The target is a HEAT repeat protein from Actinomycetota.

Target sequence: MPDDIENLVRRLVGGDSTVAPELLDLAKTDNSPILLVAAALVAGAPGDLLTRATASAATTRDRQLVAIATAHLDGDEDRLDGFVRDHLAEHPDNVLVAWIAAQHIDPQR

Starting binder, an antibody Fv with heavy chain (H:) and light chain (L:), each numbered sequentially: VH: EVQLVESGGGLVQPGGSLRLSCAASGFIARLNYVHWVRQAPGKGLEWVASILRYYGIISYADSVKGRFTISADTSKNTAYLQMNSLRAEDTAVYYCARADLFLLVFYDDDEDSEYWGQGTLVTVSS VL: DIQMTQSPSSLSASVGDRVTITCRASQSVSIYVAWYQQKPGKAPKLLIYSTSNLDSGVPSRFSGSRSGTDFTLTISSLQPEDFATYYCQQYRKSSTFGQGTKVEIK

Predicted starting complex, target first:
Amino acid sequence: MPDDIENLVRRLVGGDSTVAPELLDLAKTDNSPILLVAAALVAGAPGDLLTRATASAATTRDRQLVAIATAHLDGDEDRLDGFVRDHLAEHPDNVLVAWIAAQHIDPQR
Amino acid sequence: EVQLVESGGGLVQPGGSLRLSCAASGFIARLNYVHWVRQAPGKGLEWVASILRYYGIISYADSVKGRFTISADTSKNTAYLQMNSLRAEDTAVYYCARADLFLLVFYDDDEDSEYWGQGTLVTVSS
Amino acid sequence: DIQMTQSPSSLSASVGDRVTITCRASQSVSIYVAWYQQKPGKAPKLLIYSTSNLDSGVPSRFSGSRSGTDFTLTISSLQPEDFATYYCQQYRKSSTFGQGTKVEIK
Repeated sequence: MPDDIENLVRRLVGGDSTVAPELLDLAKTDNSPILLVAAALVAGAPGDLLTRATASAATTRDRQLVAIATAHLDGDEDRLDGFVRDHLAEHPDNVLVAWIAAQHIDPQR
Repeated sequence: EVQLVESGGGLVQPGGSLRLSCAASGFIARLNYVHWVRQAPGKGLEWVASILRYYGIISYADSVKGRFTISADTSKNTAYLQMNSLRAEDTAVYYCARADLFLLVFYDDDEDSEYWGQGTLVTVSS
Repeated sequence: DIQMTQSPSSLSASVGDRVTITCRASQSVSIYVAWYQQKPGKAPKLLIYSTSNLDSGVPSRFSGSRSGTDFTLTISSLQPEDFATYYCQQYRKSSTFGQGTKVEIK
């Protein structure tokens, strides 16, 4: 269910790591792009999860989310910064993108 | 401890300009947004502008678009609000606030998600 | 713009009373509503974010809830220090404050 997935994602980004097994279990059968991206972030690898997310992403919002997650997991910081800026300008409420962005914000900059 | 100090307020004639500053000491990385919020005498709060410092993402209230410009100087840990073409209805106390990237998530810790300055008064009068 | 219609504009209550303040968003704002307390001559203070999450150091007598586009701040047992004006804020798209509710202690 979208509401269940959204709640798990909010708990994850809020620091509740105990949701990780549930996200991974749901990702076995559910192709929601936000779920698959969240599962990929928990697993720490782009693997099959991001390939499935790419295939199921039907909106610009979801395609951008997948691109951001891919750049993040690949360590491609230059592409990540551009992708995050473009996305957050239009979708400031995307919690997964905000969470990825927060991990790359240097307090010294 | 995070402390914010606004400055630059004062009396100005209609059509004039002012530049407000918001200087921060004690910084927490997750407090990356700067907001300007104003309050006219005896009135409620009105959001004016925001900047997400790291990415330079800016938004404005419709009432100030084209007249006000928000910016930040990360080397000074200071944000600015340039106010041009001022009108009587811009008279207010102007607050700056530093906030979490978004107040979108639950944080289970002892630190505040948002900090406010004391405000600086702007009076637009003939 | 998303409008936040806050009610009541003012209320009087006794210490120990349960107080309820509501805001209605003109369109969906998901959970992205905050509540602020402001005392005379002071800057606003964040009480609640994301509908129901208490900010650091906020007493547990404060709570927030949502039903669709209707958001509620509840003070379960009003204390003398709760005399203040309260504002809701949506922050899903730009930001919009409600008009405020002045709470007076009898």

Every structure here, and every verdict on whether a mutation helped, hurt or left binding unchanged, was computed, not measured.

## Candidate 1: H:Leu31Asn + L:Arg92Ser

H:Leu31, in CDR-H1, had no lasting contact with the target. L:Arg92, in CDR-L3, packed against the target's Asp93 and formed a salt bridge with it.

Versus the running best, here the starting design, H:Leu31Asn + L:Arg92Ser was predicted to bind worse, so the starting design stayed in place. The variant's modelled pose was too uncertain to give new contacts. Nothing in the contacts says which mutation did the harm.

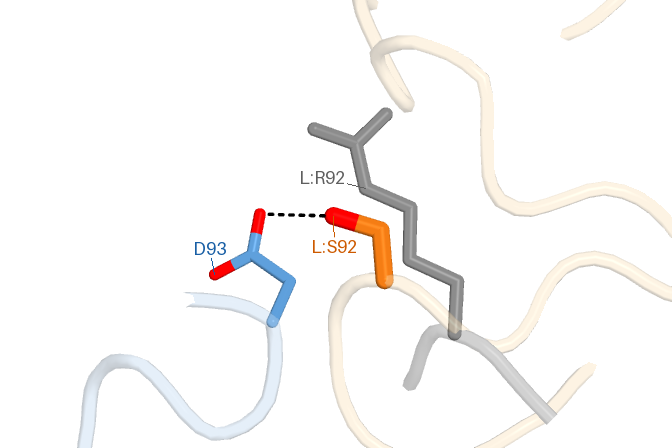
L:Arg92Ser near target residue Asp93, with the old side chain in gray, the new one in orange and the target in blue. Only one of the repeated predictions is pictured each time, with dashes for its possible hydrogen bonds; the discussion ignores those that don't recur across predictions.

## Candidate 2: H:Ile28Thr + H:Ile57Val

H:Ile28, in CDR-H1, made no stable contact. H:Ile57, in CDR-H2, packed on the target's Leu88 and Ala89.

In the H:Ile28Thr + H:Ile57Val variant, recognition of the target was predicted to be far poorer than in the running best, and neither mutation was kept. No reliable pose came out of the modelling. One possible reason is that valine, slightly smaller than isoleucine, filled the space against Leu88 and Ala89 less well, but the role of H:Ile28Thr cannot be separated.

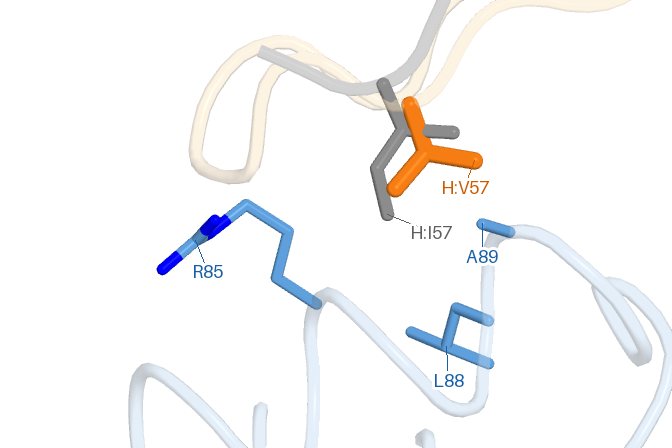
H:Ile57Val, with target residues Arg85, Leu88 and Ala89.

## Candidate 3: H:Phe106Leu + L:Arg92Ser

H:Phe106, in CDR-H3, only grazed the target's Gly14. L:Arg92 still held its salt bridge with the target's Asp93.

This binder, carrying H:Phe106Leu + L:Arg92Ser, was predicted to underperform the running best by a wide margin in binding the target. The starting design remained the reference. The pose was again unreliable. Loss of the aromatic ring at H:106 may have contributed, though the starting contacts there were too slight to make a strong case.

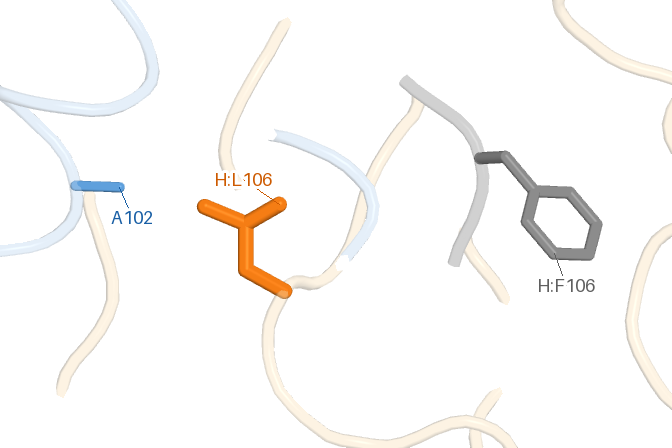
H:Phe106Leu laid onto the earlier design's pose, with target residue Ala102.

## Candidate 4: H:Ile28Lys + H:Leu103Phe + L:Tyr32Phe

H:Ile28 and H:Leu103 (CDR-H3) had no steady contacts. L:Tyr32, in CDR-L1, hydrogen-bonded to the target's Arg10 and to the backbone of its Asp93, and also packed on Asp93.

Versus the running best, H:Ile28Lys + H:Leu103Phe + L:Tyr32Phe was predicted to bind better, and all three mutations were carried forward. L:Phe32 gave up the hydrogen bonds but packed on the target's Asp93 and Val95. The new H:28 and H:103 side chains still made no steady contact. Elsewhere, H:Tyr55 gained packing on the target's Ile105, H:Ala29 gained packing on Asp106, and H:Asp100 formed a salt bridge with Arg109, while H:Leu104 lost its packing on Asp93. A less polar ring beside Val95 may have helped, but the three mutations were not tested apart.

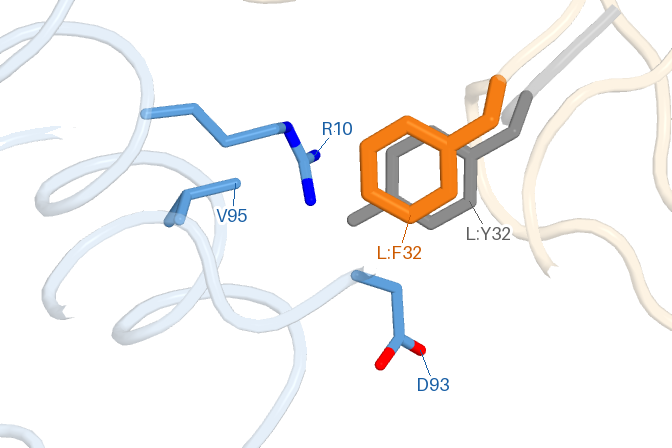
L:Tyr32Phe, with target residues Arg10, Asp93 and Val95.

## Candidate 5: H:Leu31Asn + H:Gly56Asp

Neither H:Leu31 nor H:Gly56, in CDR-H2, made a lasting contact with the target.

In the H:Leu31Asn + H:Gly56Asp variant, recognition was predicted to be far poorer than in the running best, which was left unchanged. The model did not settle on a trustworthy pose. Replacing a greasy leucine with polar asparagine may have cost something, but the contacts do not show it.

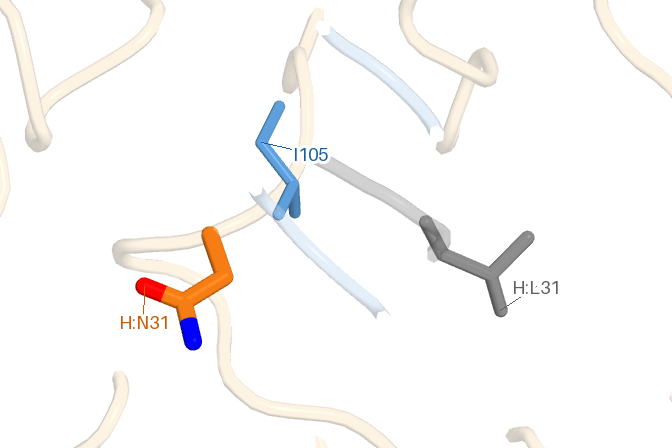
H:Leu31Asn laid onto the earlier design's pose, with target residue Ile105.

## Candidate 6: H:Tyr33Arg + H:Tyr55Gly

H:Tyr33, in CDR-H1, had no steady contact. H:Tyr55, in CDR-H2, was much busier: it packed on the target's Asp81, Val84, Arg85, Ala101 and Ile105, and its backbone hydrogen-bonded to Arg85.

This binder, carrying H:Tyr33Arg + H:Tyr55Gly, was predicted to fall far short of the running best in binding the target, and was dropped. No dependable pose was obtained. Glycine has no side chain to replace the packing of the H:Tyr55 ring, which is a likely part of the loss.

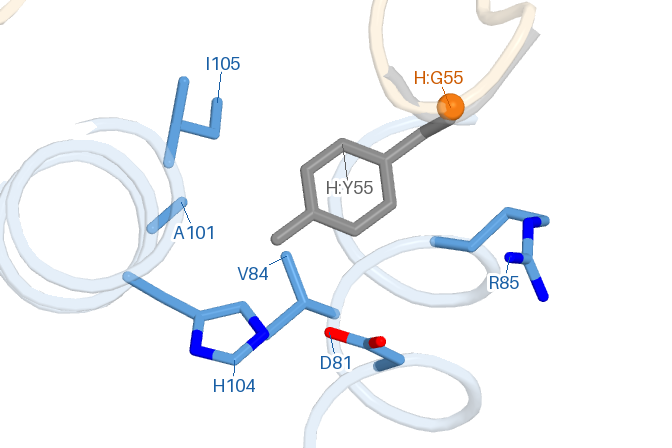
H:Tyr55Gly laid onto the earlier design's pose, with target residues Asp81, Val84, Arg85, Ala101, His104 and Ile105.

## Candidate 7: H:Tyr54Thr + H:Tyr107Glu

H:Tyr54, in CDR-H2, packed on the target's Ile105. H:Tyr107, in CDR-H3, touched Arg109 only lightly.

Versus the running best, H:Tyr54Thr + H:Tyr107Glu was predicted to bind far worse, and the running best did not change. The pose was not reliable enough to read contacts from. Threonine is small and has no ring to cover Ile105, which may explain part of the drop. The share due to H:Tyr107Glu is unknown.

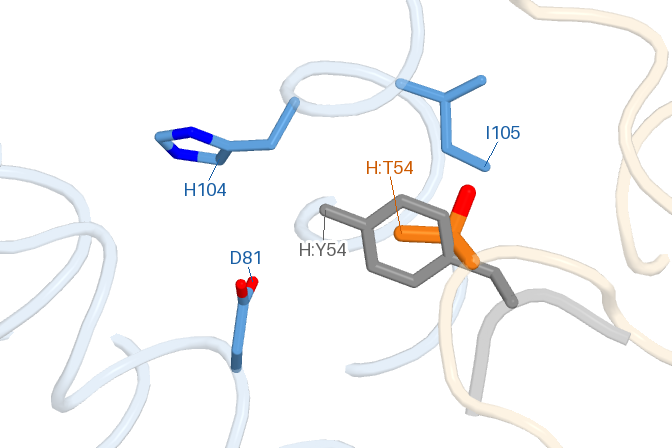
H:Tyr54Thr, with target residues Asp81, His104 and Ile105.

## Candidate 8: H:Phe102Leu + H:Val105Leu + H:Glu114Val

All three positions lie in CDR-H3. H:Phe102 packed on the target's Val13, Ala98, Trp99 and Ala102, and H:Val105 packed on Val13. H:Glu114 had no steady contact.

In the H:Phe102Leu + H:Val105Leu + H:Glu114Val variant, recognition was predicted to be improved over the running best, and the trio was carried forward. The modelled pose shifted. H:Leu102 kept its packing on Ala98 and Ala102, and H:Leu105 now packed on Asp93 and Val95. Contacts from H:Ala29 to Asp106, H:Asn32 to Ile105 and H:Asp100 to Arg109 were lost. The leucines may suit this largely apolar surface, but no single mutation can take the credit.

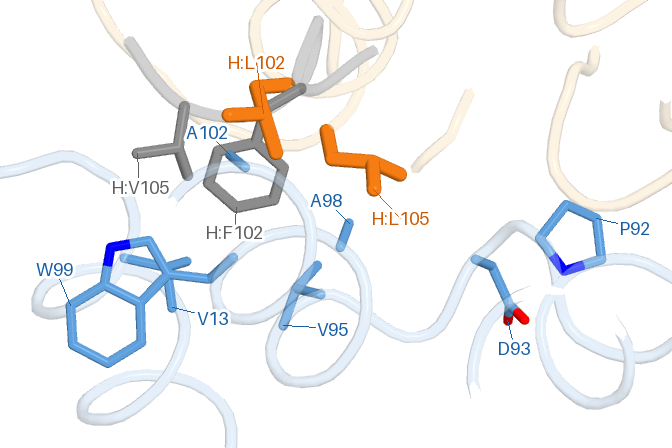
H:Phe102Leu and H:Val105Leu, with target residues Val13, Pro92, Asp93, Val95, Ala98, Trp99 and Ala102.

## Candidate 9: H:Tyr33His + H:Phe106Met + L:Arg92Gln

H:Tyr33 brushed the target's Pro92. H:Phe106 now packed on Arg10 and Val13, and L:Arg92 kept its salt bridge with Asp93.

This binder, carrying H:Tyr33His + H:Phe106Met + L:Arg92Gln, was predicted to underperform the running best badly in binding the target, so none of the three was kept. L:Gln92 still packed on Asp93 and hydrogen-bonded to it, but H:His33 and H:Met106 had no steady contact. The pose moved, and H:Ile57 lost its packing on Arg85, as did H:Leu105 on Asp93. The lost aromatic packing at H:106 is a plausible contributor.

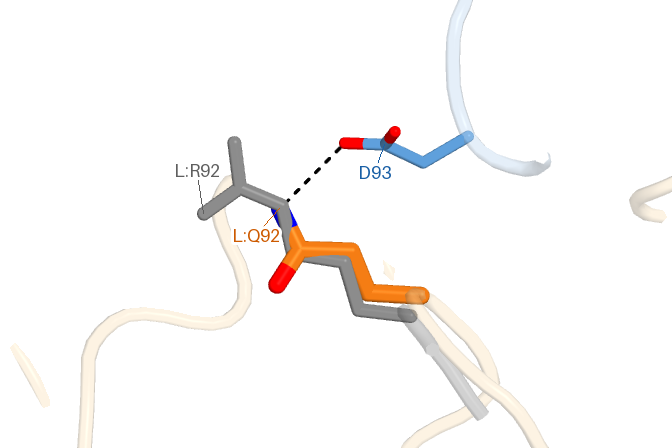
L:Arg92Gln, with target residue Asp93.

## Candidate 10: H:Gly56Asp + L:Arg92Ser

H:Gly56 made no steady contact, while L:Arg92 packed on the target's Asp93 and formed a salt bridge with it.

Versus the running best, H:Gly56Asp + L:Arg92Ser was predicted to bind better, and both mutations were carried forward. L:Ser92 replaced the salt bridge with a hydrogen bond to Asp93, and H:Asp56 still touched nothing steadily. The contacts do not explain the gain, though they suggest that a small polar residue can serve at L:92.

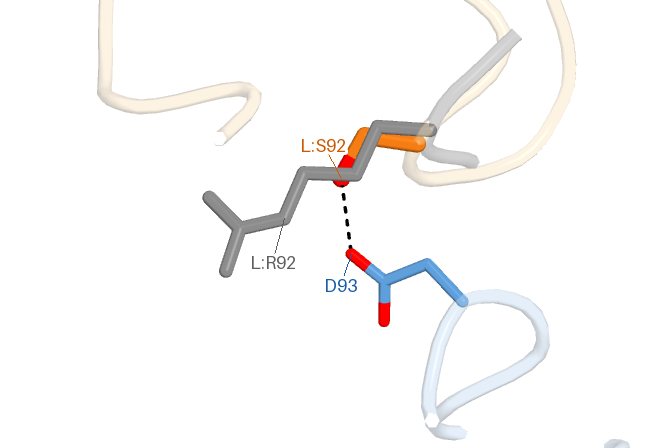
L:Arg92Ser, with target residue Asp93.

## Candidate 11: H:Asp100Pro + L:Ser30Asp

H:Asp100, in CDR-H3, formed a salt bridge with the target's Arg109. L:Ser30, in CDR-L1, lay at the edge of contact with Glu6 and Arg10.

In the H:Asp100Pro + L:Ser30Asp variant, recognition was predicted to be improved over the running best, and both mutations were carried forward. H:Pro100 lost the link to Arg109, while L:Asp30 gained a salt bridge with Arg10, despite sitting near the like-charged Glu6. H:Leu102 moved its packing from Ala98 and Ala102 to Asp93 and Val95, H:Leu104 gained packing on Val13, and H:Leu105 lost Val95. The new charge pair with Arg10 may have helped.

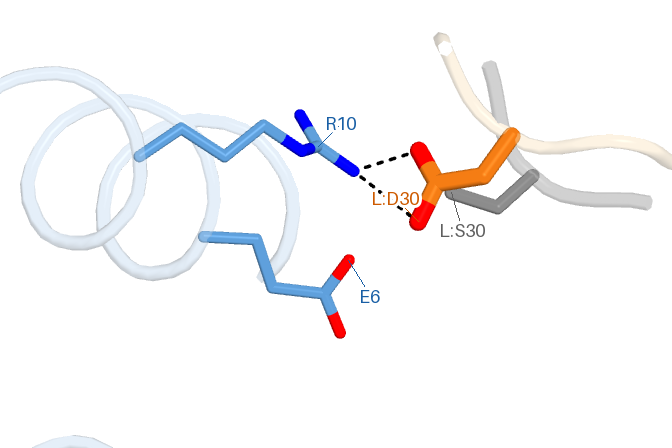
L:Ser30Asp, with target residues Glu6 and Arg10.

## Candidate 12: H:Tyr33Glu + H:Leu105Arg

H:Tyr33 and H:Leu105 had only marginal contacts, with the target's Pro92 and Gly14 respectively.

This binder, carrying H:Tyr33Glu + H:Leu105Arg, was predicted to do far worse than the running best in binding the target, and was set aside. Neither new side chain made a steady contact, and the pose shifted. CDR-H1 picked up contacts with Pro107 and Gln108, but H:Arg30 lost its contacts with Ile105 and Asp106, and H:Leu31 lost its packing on Ala101. Putting charge at two positions that had none may have disfavored the earlier pose.

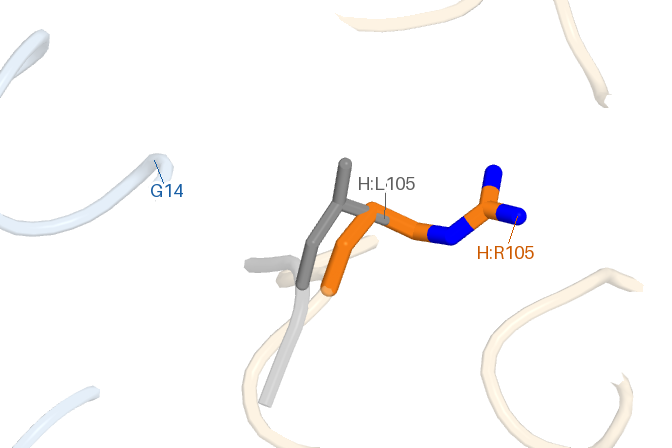
H:Leu105Arg, with target residue Gly14.

## Candidate 13: H:Arg30Met + H:Ile57Trp + H:Leu102Lys

H:Arg30, in CDR-H1, packed on the target's Ile105, and its backbone hydrogen-bonded to Asp106. H:Ile57 packed on Arg85, Leu88 and Ala89, and H:Leu102 on Asp93 and Val95.

Versus the running best, H:Arg30Met + H:Ile57Trp + H:Leu102Lys was predicted to bind far worse, and it was not adopted. No pose could be trusted. Tryptophan may be too bulky for the place isoleucine filled, and lysine is a poor match for Val95, but the three effects cannot be separated.

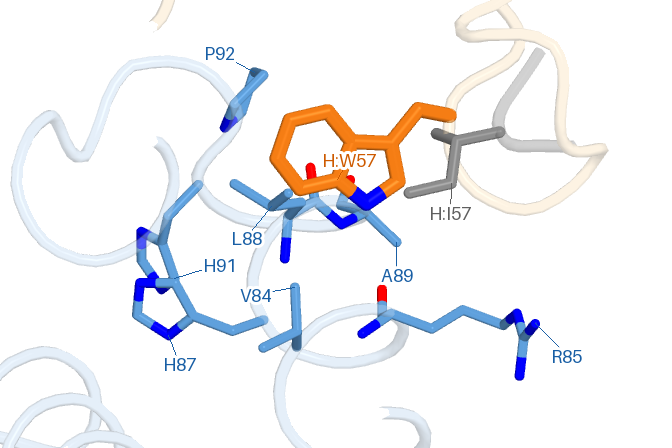
H:Ile57Trp laid onto the earlier design's pose, with target residues Val84, Arg85, His87, Leu88, Ala89, His91 and Pro92.

## Candidate 14: H:Ala29Leu + H:Leu101Pro

H:Ala29 came just within reach of the target's Asp106. H:Leu101, in CDR-H3, packed on Ala98.

In the H:Ala29Leu + H:Leu101Pro variant, recognition was predicted to be far poorer than in the running best, which therefore stood. H:Pro101 packed on Ile105 instead of Ala98, and H:Leu29 had no steady contact. The pose shifted: H:Arg30 lost its contacts with Ile105 and Asp106, and H:Leu31 exchanged Ala101 for Pro107. Proline's rigidity may have disturbed the loop.

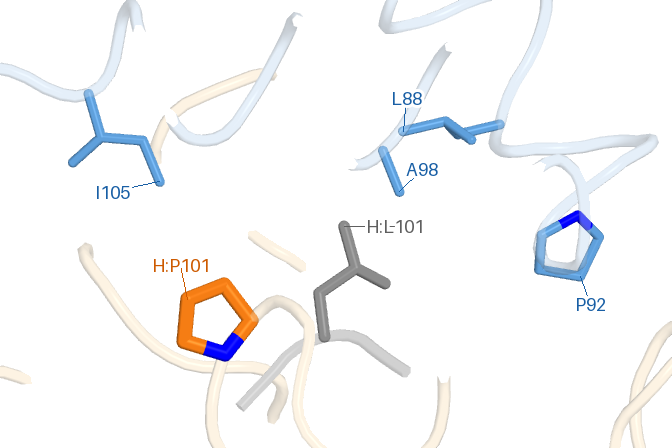
H:Leu101Pro, with target residues Leu88, Pro92, Ala98 and Ile105.

## Overall best

The best design was candidate 11, predicted to bind far better than the starting design. It combines H:Ile28Lys, H:Gly56Asp, H:Asp100Pro, H:Phe102Leu, H:Leu103Phe, H:Val105Leu, H:Glu114Val, L:Ser30Asp, L:Tyr32Phe and L:Arg92Ser.

Final binder sequence: VH: EVQLVESGGGLVQPGGSLRLSCAASGFKARLNYVHWVRQAPGKGLEWVASILRYYDIISYADSVKGRFTISADTSKNTAYLQMNSLRAEDTAVYYCARAPLLFLLFYDDDEDSVYWGQGTLVTVSS VL: DIQMTQSPSSLSASVGDRVTITCRASQSVDIFVAWYQQKPGKAPKLLIYSTSNLDSGVPSRFSGSRSGTDFTLTISSLQPEDFATYYCQQYSKSSTFGQGTKVEIK

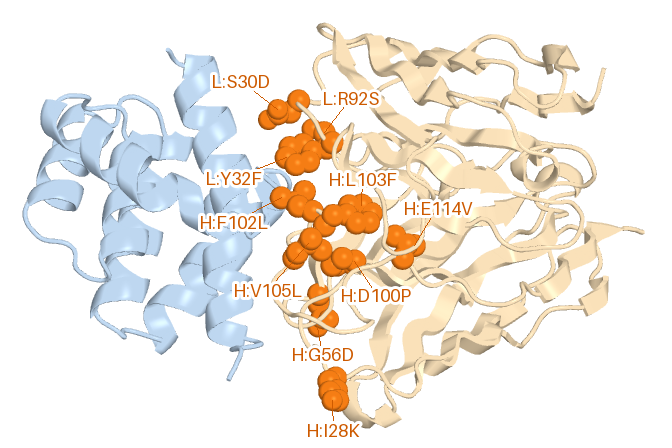
The whole final complex, with the target in pale blue, the binder in pale orange and the side chains that differ from the start as orange spheres.

## What this target wants from a binder

The predictions favor a mostly apolar surface with a few polar contacts at its edges. In CDR-H2, they favor keeping tyrosine at H:54 and H:55, around the target's Asp81, Arg85 and Ile105, and isoleucine at H:57, against Leu88 and Ala89. Both smaller valine and larger tryptophan at H:57 appeared only in much weaker candidates, though always with other mutations.

In CDR-H3, leucines at H:101, H:102 and H:104 and phenylalanine at H:106 cover the target's Val13, Val95, Ala98, Trp99 and Ala102. Lysine at H:102, proline at H:101, and leucine or methionine at H:106 all came with large predicted losses. So did arginine at H:105, where leucine was kept.

In CDR-H1, leucine at H:31 looks worth keeping. Asparagine there featured in two losing candidates, and its partner mutations, H:Gly56Asp and L:Arg92Ser, were later accepted together. Tyrosine at H:33 also seems best left alone, since arginine, histidine and glutamate all appeared in much weaker candidates.

On the light chain, the favored pattern is aspartate at L:30 facing the target's Arg10, phenylalanine at L:32 by Val95, and a small polar serine at L:92 by Asp93. Since nearly every candidate mixed several mutations, these are leads for single-mutation tests, not settled rules.